# A minibinder against tRNA pseudouridine synthase A

## The starting complex

The starting design was a 64-residue minibinder directed at tRNA pseudouridine synthase A, an RNA-modifying enzyme, here from a bacterium of the Terrabacteria group.

Target sequence: MRHLALTVQYDGTDYRGFQSQPQGNTIQDELERALTELLQHPVKVTGAGRTDAGVHAIGQVIALRTGNPIPEENLLRALNALLGPAISAVECRQVPDQFHPCYSASGKLYSYRILNRSLPSPFIERFAWHVSEPLDVEAMRQVAVRLKGEHDFAAFASAGSSARTTVRQIWRLDVETESELIETRVAGSGFLYMMVRNIMGALVEAGRGRISADDIEKILHDLDRAAAPPPAPPQGLCLVRVEY

Starting binder: MIEDWTKEEKKEFAEALKEIAEVFKELGYDVLDIDEDWDNPEILYAVMDDLDYVYFEYLEDKGQ

Computed backbone of the complex, before any changes:
């Protein structure tokens, strides 16, 4: 029995997220359908992390078990031939029996892309948030500095819980610009439900001049979910990599 | 904190999480499992966070 990990990429636009659910139409459903057809037995995959409806991935990791002896390169080629154009498998490797794509991970890297110009772009808006008003990137960076590190992120999550379950560590929170594109990279050990999109909402509100870094620090300290800015939309968010 | 719990307390909590997970599985949601390492606090936290996510997905589906 082989234990395999695959790195998969996907355009999440038309899917209801990664993880299987009653309504169907998820990335997991499509992967399991194609793998079951390919490997000639029912296949269940385990993913490294959930991505919301409309969220993308460059480096989602899934794991599966199979007795099929197909070589890894042939598995990738055959799997990609069975997948639709929105999903691609780009790496396959054998992993130890104890490997778990979620529990074995030491961290994750996300990117969030913003198109910051007055006019929309049909070539970009599938994978970016179009923000038409000019953003003050330095104001965004000042908020990023306050959010980097270890904090209780309850104000940036959807569900309240004990302080221990809402404390998280952000190792990287970089705001970079190239032309009209703003790209934020967020890395940490684990993220709460909606946490990255809530953080991006706060950065954009700061970029709009509507909230200061001091205001964000107060929201963090007070655990004040009601005062936190609304979340950024999903199309700008991409799971870039899972660290092992 | 789960780290400070006895082995028996962790076991009881893990069984409660499994029962909740089975409810969501019967409703058609895929969830993280506690098959092994049920006394590992990091796994118990991860499953608890996962079930919280699934619960919000469930509430959103009911609101539609």
């Amino acid at each position: 029995m082989r234990h395999l990990a695959l790195t998969v990429q996907y355009d999440g636009t038309d899917y209801r997220g990664f993880q299987s659910q009653p309504q169907g139409n998820t990335i997991q459903d499509e992967l399991e359908r194609a793998l079951t057809e390919l490997l000639q037995h029912p296949v269940k995959v385990t993913g490294a992390g959930r991505t919301d409806a409309g969220v993308h991935a460059i480096g989602q990791v899934i794991a599966l078990r199979t007795g099929n002896p197909i070589p890894e390169e042939n598995l990738l080629r055959a799997l990609n031939a069975l997948l639709g154009p929105a999903i691609s498998a780009v790496e396959c490797r054998q992993v130890p029996d104890q490997f778990h794509p979620c529990y074995s991970a030491s961290g994750k890297l996300y990117s969030y892309r913003i198109l910051n110009r007055s006019l929309p772009s049909p070539f970009i808006e599938r994978f970016a948030w179009h923000v038409s008003e000019p953003l003050d990137v330095e104001a965004m960076r000042q908020v990023a500095v306050r959010l980097k590190g270890e904090h209780d992120f309850a104000a940036f999550a959807s569900a309240g819980s004990s302080a221990r379950t809402t404390v998280r560590q952000i190792w990287r929170l970089d705001v970079e610009t190239e032309s009209e594109l703003i790209e934020t990279r967020v890395a940490g050990s684990g993220f709460l439900y909606m946490m990255v999109r809530n953080i991006m909402g706060a950065l954009v509100e700061a970029g709009r001049g509507r909230i200061s870094a001091d205001d964000i620090e107060k929201i963090l300290h007070d655990l004040d979910r009601a005062a936190a800015p609304p979340p950024a939309p999903p199309q700008g968010l991409c799971l870039v990599r899972v660290e092992y | 904190m789960i780290e400070d719990w006895t082995k028996e307390e962790k076991k009881e909590f893990a069984e409660a999480l499994k029962e909740i997970a089975e409810v969501f599985k019967e409703l058609g949601y895929d969830v993280l499992d506690i098959d092994e390492d049920w006394d590992n606090p990091e796994i118990l936290y991860a499953v608890m966070d996962d079930l919280d996510y699934v619960y919000f997905e469930y509430l959103e589906d009911k609101g539609q």

The binder laid its second helix across a site made mostly of loops. The early turns of this helix met the target's Tyr103, Arg164 and Arg168, the middle met its Arg50 and Tyr193, and the far end reached its Arg16 and Gln23. The binder loop leading into the helix ran from the target's Gln19–Pro22 stretch to Tyr103.

All structures and effects on binding described here were inferred by computation, not observed in experiments. Each candidate was made from, and compared with, the best design up to that point, called the reference.

## The connecting loop and the helix beside it

The first candidate, D30E/F56R, was predicted to weaken affinity for the target. In the reference, the binder's loop residue Asp30 hydrogen-bonded to the target's Gln19, Ser20, Gln28 and Arg50 and formed a salt bridge with its Lys44. The binder's Phe56, in helix 2, rested against the target's Ser158 and Tyr193. The candidate could not be placed reliably, so its contacts were unknown. A longer acid may have fitted poorly, or arginine may have been unwelcome on an already basic surface. Neither change was kept.

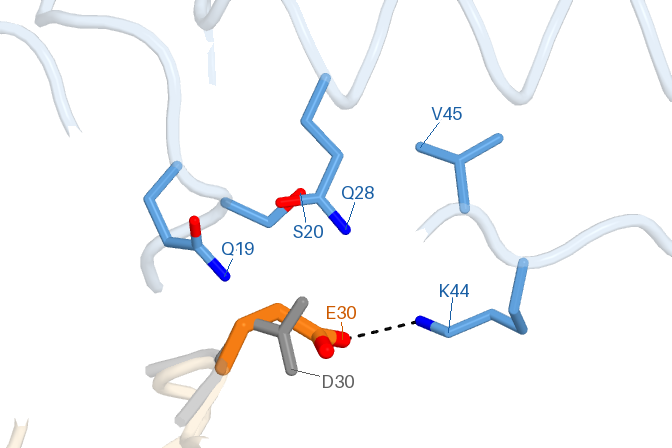
D30E beside the target's Gln19, Ser20, Gln28 and Lys44, with the old side chain in gray, the new one in orange and target residues in blue. Each close-up shows one of several predicted models, with close polar atoms joined by dashes; the description keeps to bonds found in a majority of the models.

When the binder was altered by Y29W/Y45S, its modelled grip stayed about the same. Tryptophan at loop position 29 covered the target's Gln21 and Pro22, as tyrosine had. In helix 2, Ser45 gave up the tyrosine's contact with the target's Arg164 and only grazed its Thr165, while the binder's Glu57 gained a hydrogen bond to the target's Tyr193. Either both changes were tolerated or their effects cancelled, and the reference stood.

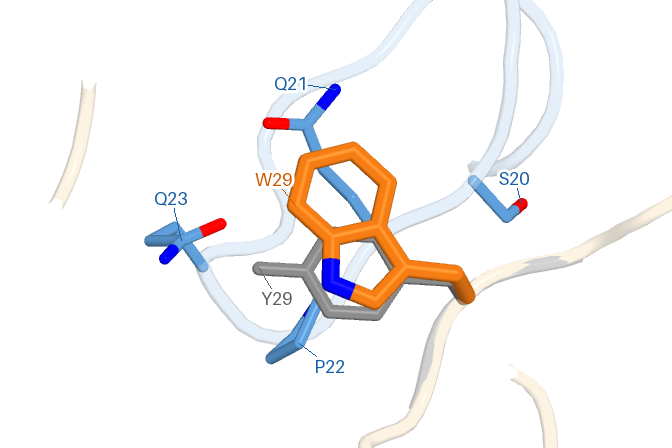
Y29W beside the target's Ser20, Gln21, Pro22 and Gln23.

F56M would probably leave binding much as it was, according to the calculation. Methionine preserved the contact with the target's Tyr193 and exchanged its Ser158 for Ala159, although the binder's Asp61 lost its salt bridge to the target's Arg16. A flexible nonpolar side chain could apparently stand in for the ring. Phe56 was retained.

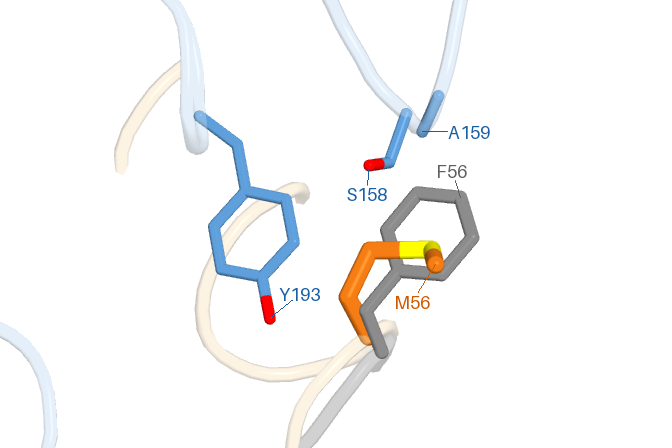
F56M with the target's Ser158, Ala159 and Tyr193.

For D33N/V47N, the computed consequence for complex formation was a loss. The binder's Asp33, in the loop, had made a backbone hydrogen bond to the target's Tyr103, and its Val47, in helix 2, had brushed the same residue. No dependable binding geometry emerged for the candidate. Asparagine favors helices poorly and is more polar than valine, which might have disturbed this region, but the lost charge at position 33 could also have mattered. The pair was discarded.

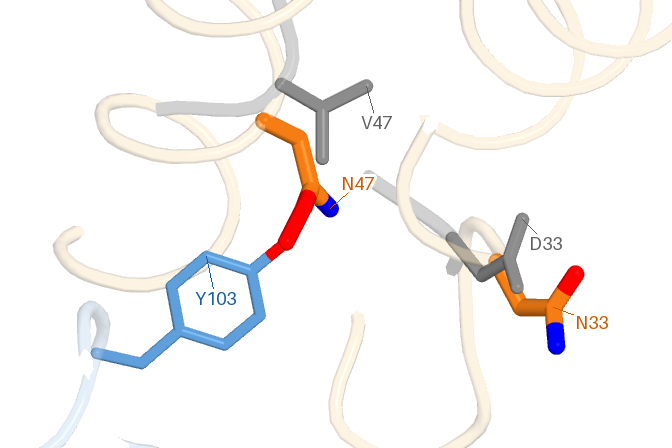
D33N/V47N around the target's Tyr103.

## Along the face of helix 2

E42K/Y53S appeared highly beneficial to predicted binding. The binder's Glu42 had made no lasting contact, whereas Lys42 hydrogen-bonded to the backbone of the target's Tyr103 and Ala105. Lysine can donate hydrogen bonds to exposed carbonyl oxygens, which a charged glutamate cannot. Further along the helix, Ser53 still touched the target's Tyr193 but gave up the tyrosine's contacts with the target's Arg50 and Asp52.

Elsewhere, the binder's Met1 moved from the target's Arg164 to Val167, and its Ile2 and Phe13 met the target's Thr165 and Arg164, respectively. A new anchor and relief of crowding could both have contributed. The two changes were carried forward together in a new reference.

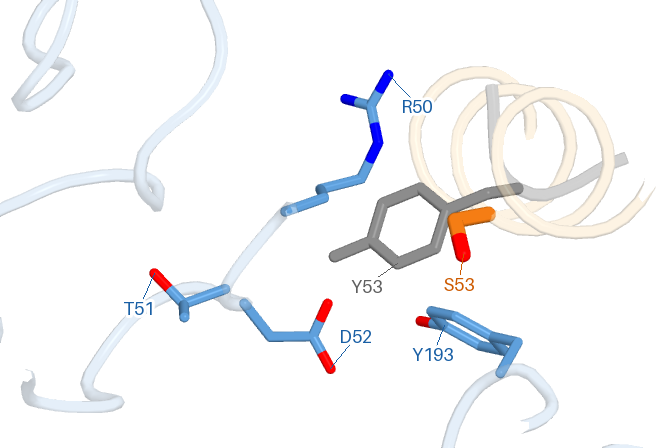
Y53S among the target's Arg50, Thr51, Asp52 and Tyr193.

I43Y fell below this reference in predicted binding. Tyrosine lay against the target's Tyr103, as isoleucine had, but the binder's Leu32 lost touch with that residue and its Tyr45 with the target's Thr165. The larger ring may have displaced its neighbors, so Ile43 stayed.

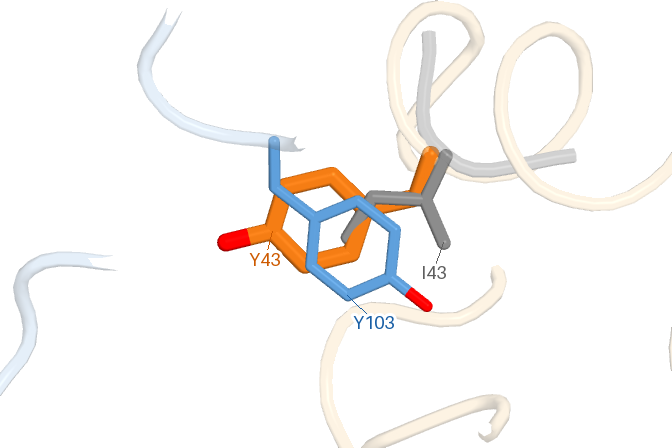
I43Y next to the target's Tyr103.

I2L/S53T was expected to lower affinity. Near the binder's N-terminus, Leu2 did not maintain the isoleucine's contact with the target's Thr165. Thr53 touched the target's Arg50 as well as Tyr193, but other contacts disappeared, including that of the binder's Phe13 with the target's Arg164. The result was consistent with position 53 having little spare room, although the leucine could equally have been responsible. Both changes were dropped.

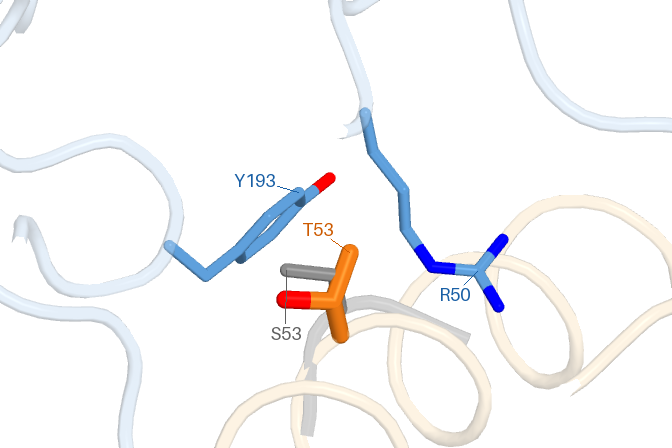
S53T with the target's Arg50 and Tyr193.

## Polar contacts of the helix and loop

Altering the binder by D61N tightened its predicted grip. In the current reference, Asp61 at the end of helix 2 merely leaned on the target's Gln23. Asparagine kept that contact and hydrogen-bonded to the target's Arg16, Gln21 and Gln23. An amide both donates and accepts hydrogen bonds, which probably suited this mixture of arginine and glutamines better than a carboxylate did. Asn61 became part of the reference.

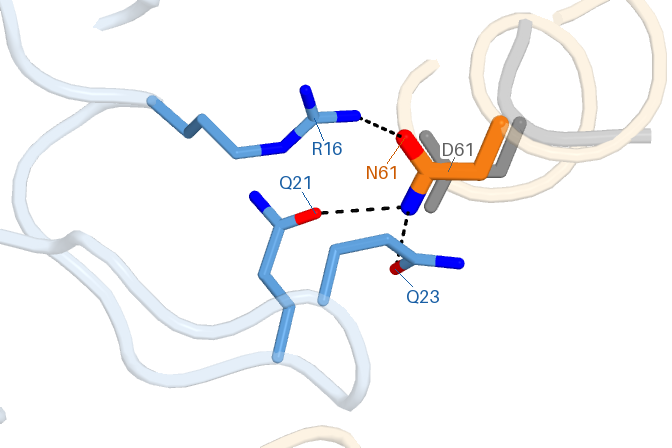
D61N among the target's Arg16, Gln21 and Gln23.

With D50Y, the model suggested, binding would be compromised. The binder's Asp50, midway along helix 2, had formed a salt bridge with the target's Arg50. Tyrosine lay against the target's Gln19 instead, and the binder's Asp30 lost its backbone hydrogen bond to the target's Arg50. New contacts from the binder's Trp5 and Ser53 apparently did not repay the loss of the charge pair, and Asp50 was kept.

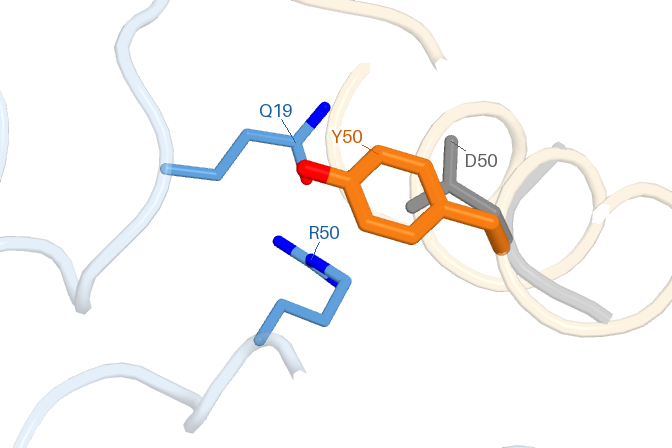
D50Y with the target's Gln19 and Arg50.

D30G brought a large computed loss in complex formation. The binder's Gly30 preserved the backbone hydrogen bonds to the target's Ser20 and Arg50, but it lacked the aspartate's hydrogen bond to the target's Gln28 and its close fit against Ser20 and Gln28. Distant contacts also lapsed, including a hydrogen bond from the binder's Asp52 to the target's Ser161. The aspartate side chain probably helped to hold the loop in place, while glycine added flexibility. The change was rejected.

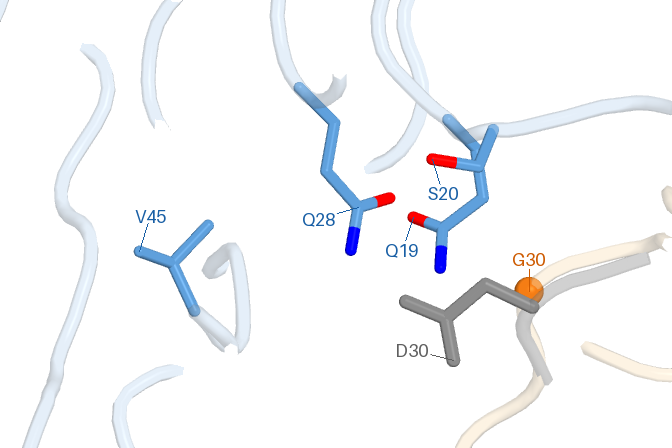
D30G beside the target's Gln19, Ser20, Gln28 and Val45.

M48L/D49T appeared detrimental to modelled binding. The binder's Met48 had stretched along the target's Ala163, Arg164 and Thr165, whereas the shorter, branched leucine reached only Thr165. Next to it in helix 2, Thr49 offered the target's Arg168 a hydrogen bond in place of the aspartate's salt bridge. Reduced reach and lost charge were both plausible causes, and the reference was unchanged.

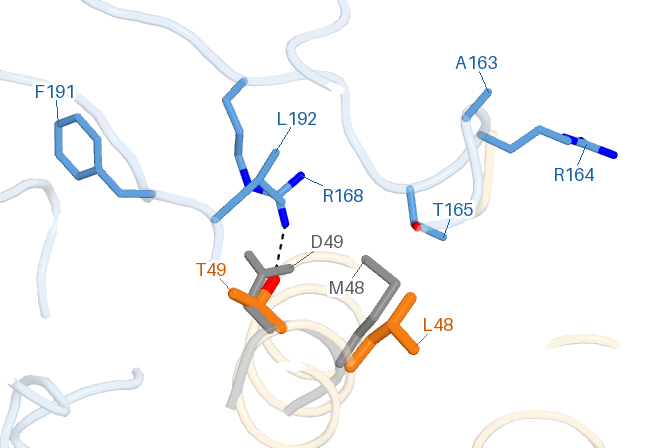
M48L/D49T with the target's Ala163, Arg164, Thr165 and Arg168.

## Around the target's Tyr103, Arg50 and Gln19

D35P/V54A came out above the reference in predicted binding. The binder's loop residue Asp35 had made no persistent contact, but proline settled against the target's Tyr103. Proline pairs well with aromatic rings and may also have stiffened the loop. In helix 2, Ala54 only skimmed the target's Arg50, as valine had. The binder's Glu57 now lay against that arginine, and its Asp30 gained a backbone hydrogen bond to the target's Gln19. The smaller, helix-favoring alanine may have shared in the gain, and both changes entered the reference.

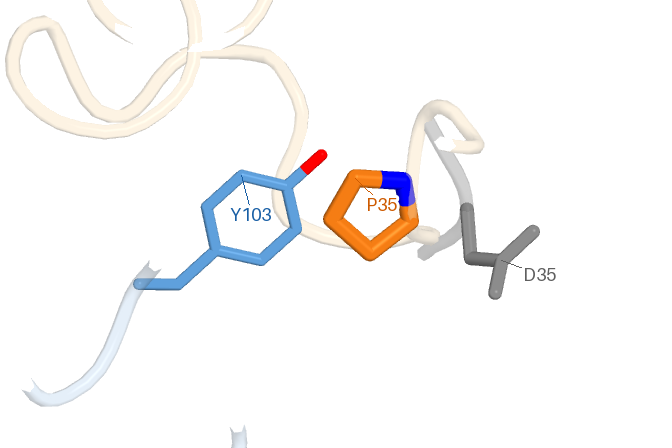
D35P next to the target's Tyr103.

A54S/Y55F was predicted to reduce affinity. The binder's Ser54 hydrogen-bonded to the target's Gln19, while Phe55 lost the tyrosine's faint contact with the target's Gly160. The binder's Asp30 gained a salt bridge to the target's Lys44 but lost a hydrogen bond to Gln19, and its Glu57 no longer rested against the target's Arg50. Serine may have competed with Asp30 for the glutamine, though its effect was not isolated. The pair was set aside.

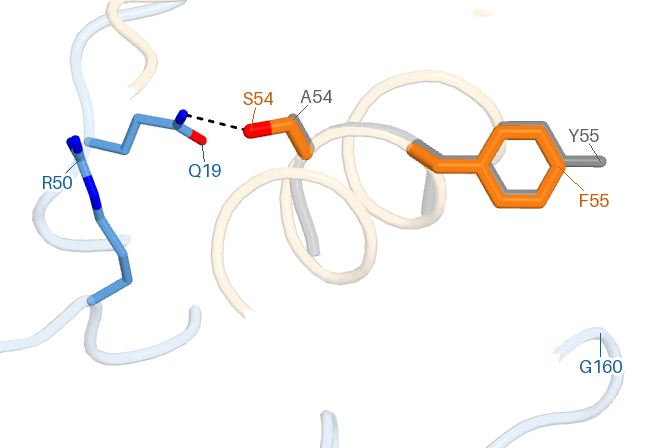
A54S/Y55F with the target's Gln19, Arg50 and Gly160.

Once the binder was altered by K42E/I43K, its computed grip loosened greatly. Its Lys42 had bonded to the backbone of the target's Tyr103 and Ala105, and its Ile43 had lain against Tyr103. The candidate's position on the target was too uncertain for contacts to be read. Removing a hydrogen-bond donor and placing a charge in a nonpolar contact could each have done harm. Neither change was adopted.

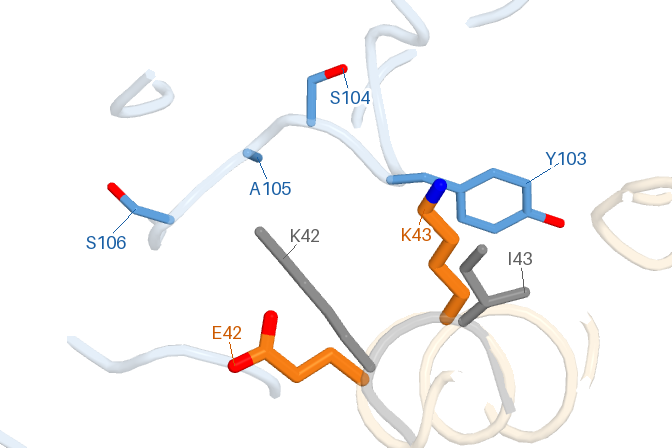
K42E/I43K laid onto the reference's pose, beside the target's Tyr103, Ser104, Ala105 and Ser106.

If E57M/N61R were made, predicted binding would be severely impaired. The binder's Glu57 had formed a salt bridge with the target's Arg50, despite lying near the like-charged target Asp52. Methionine gave this up and touched the target's Gln19. The binder's Arg61 lay against the target's Pro22 and Gln23 without the asparagine's hydrogen bonds to Arg16 and Gln21. Both changes thus traded polar pairing for simple contact, which probably explained the loss, and the reference was retained.

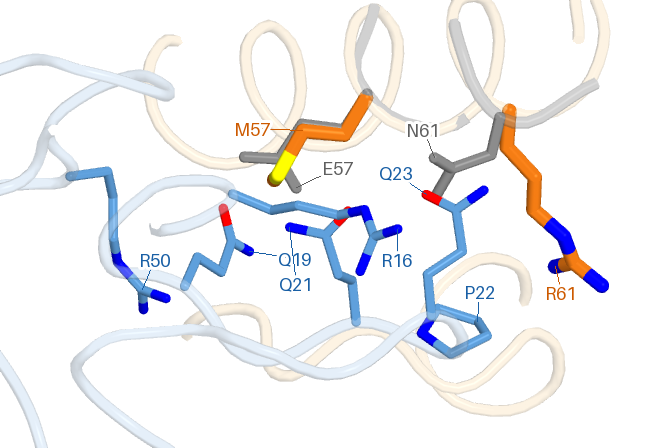
E57M/N61R with the target's Arg16, Gln19, Gln21, Pro22, Gln23 and Arg50.

## The assembled interface

The best design overall carried D35P/E42K/Y53S/V54A/D61N. It was predicted to bind far better than the starting design, with a confidently modelled interface.

Final binder: MIEDWTKEEKKEFAEALKEIAEVFKELGYDVLDIPEDWDNPKILYAVMDDLDSAYFEYLENKGQ

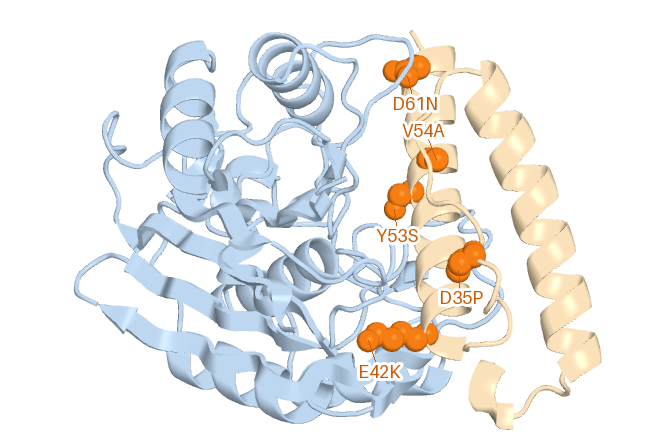
The whole final complex, with the target in pale blue, the binder in pale orange and the side chains that differ from the start as orange spheres.

## What the target favors

The predictions favored an aspartate at binder position 30, set among the target's Gln19, Ser20 and Gln28, and acids at positions 50 and 57 facing the target's Arg50 and at 49 facing its Arg168. They favored a neutral amide at binder position 61, and lysine at 42 to reach the target's backbone at Tyr103 and Ala105.

The target's Tyr103 was best served by compact nonpolar binder residues: Leu32, Pro35, Ile43, Ala46 and Val47. The preferred binder also had a long methionine at 48, small side chains at 53 and 54, and phenylalanine at 56, where methionine did about as well. Many of these preferences came from paired changes and were correspondingly less certain.

The clearest things to avoid in the binder, on these predictions, were stripping the side chain from position 30, putting a bulky ring at 43 and giving up the salt bridge at 50. Candidates that added a positive charge at 43, 56 or 61 also fared worse, each alongside another change.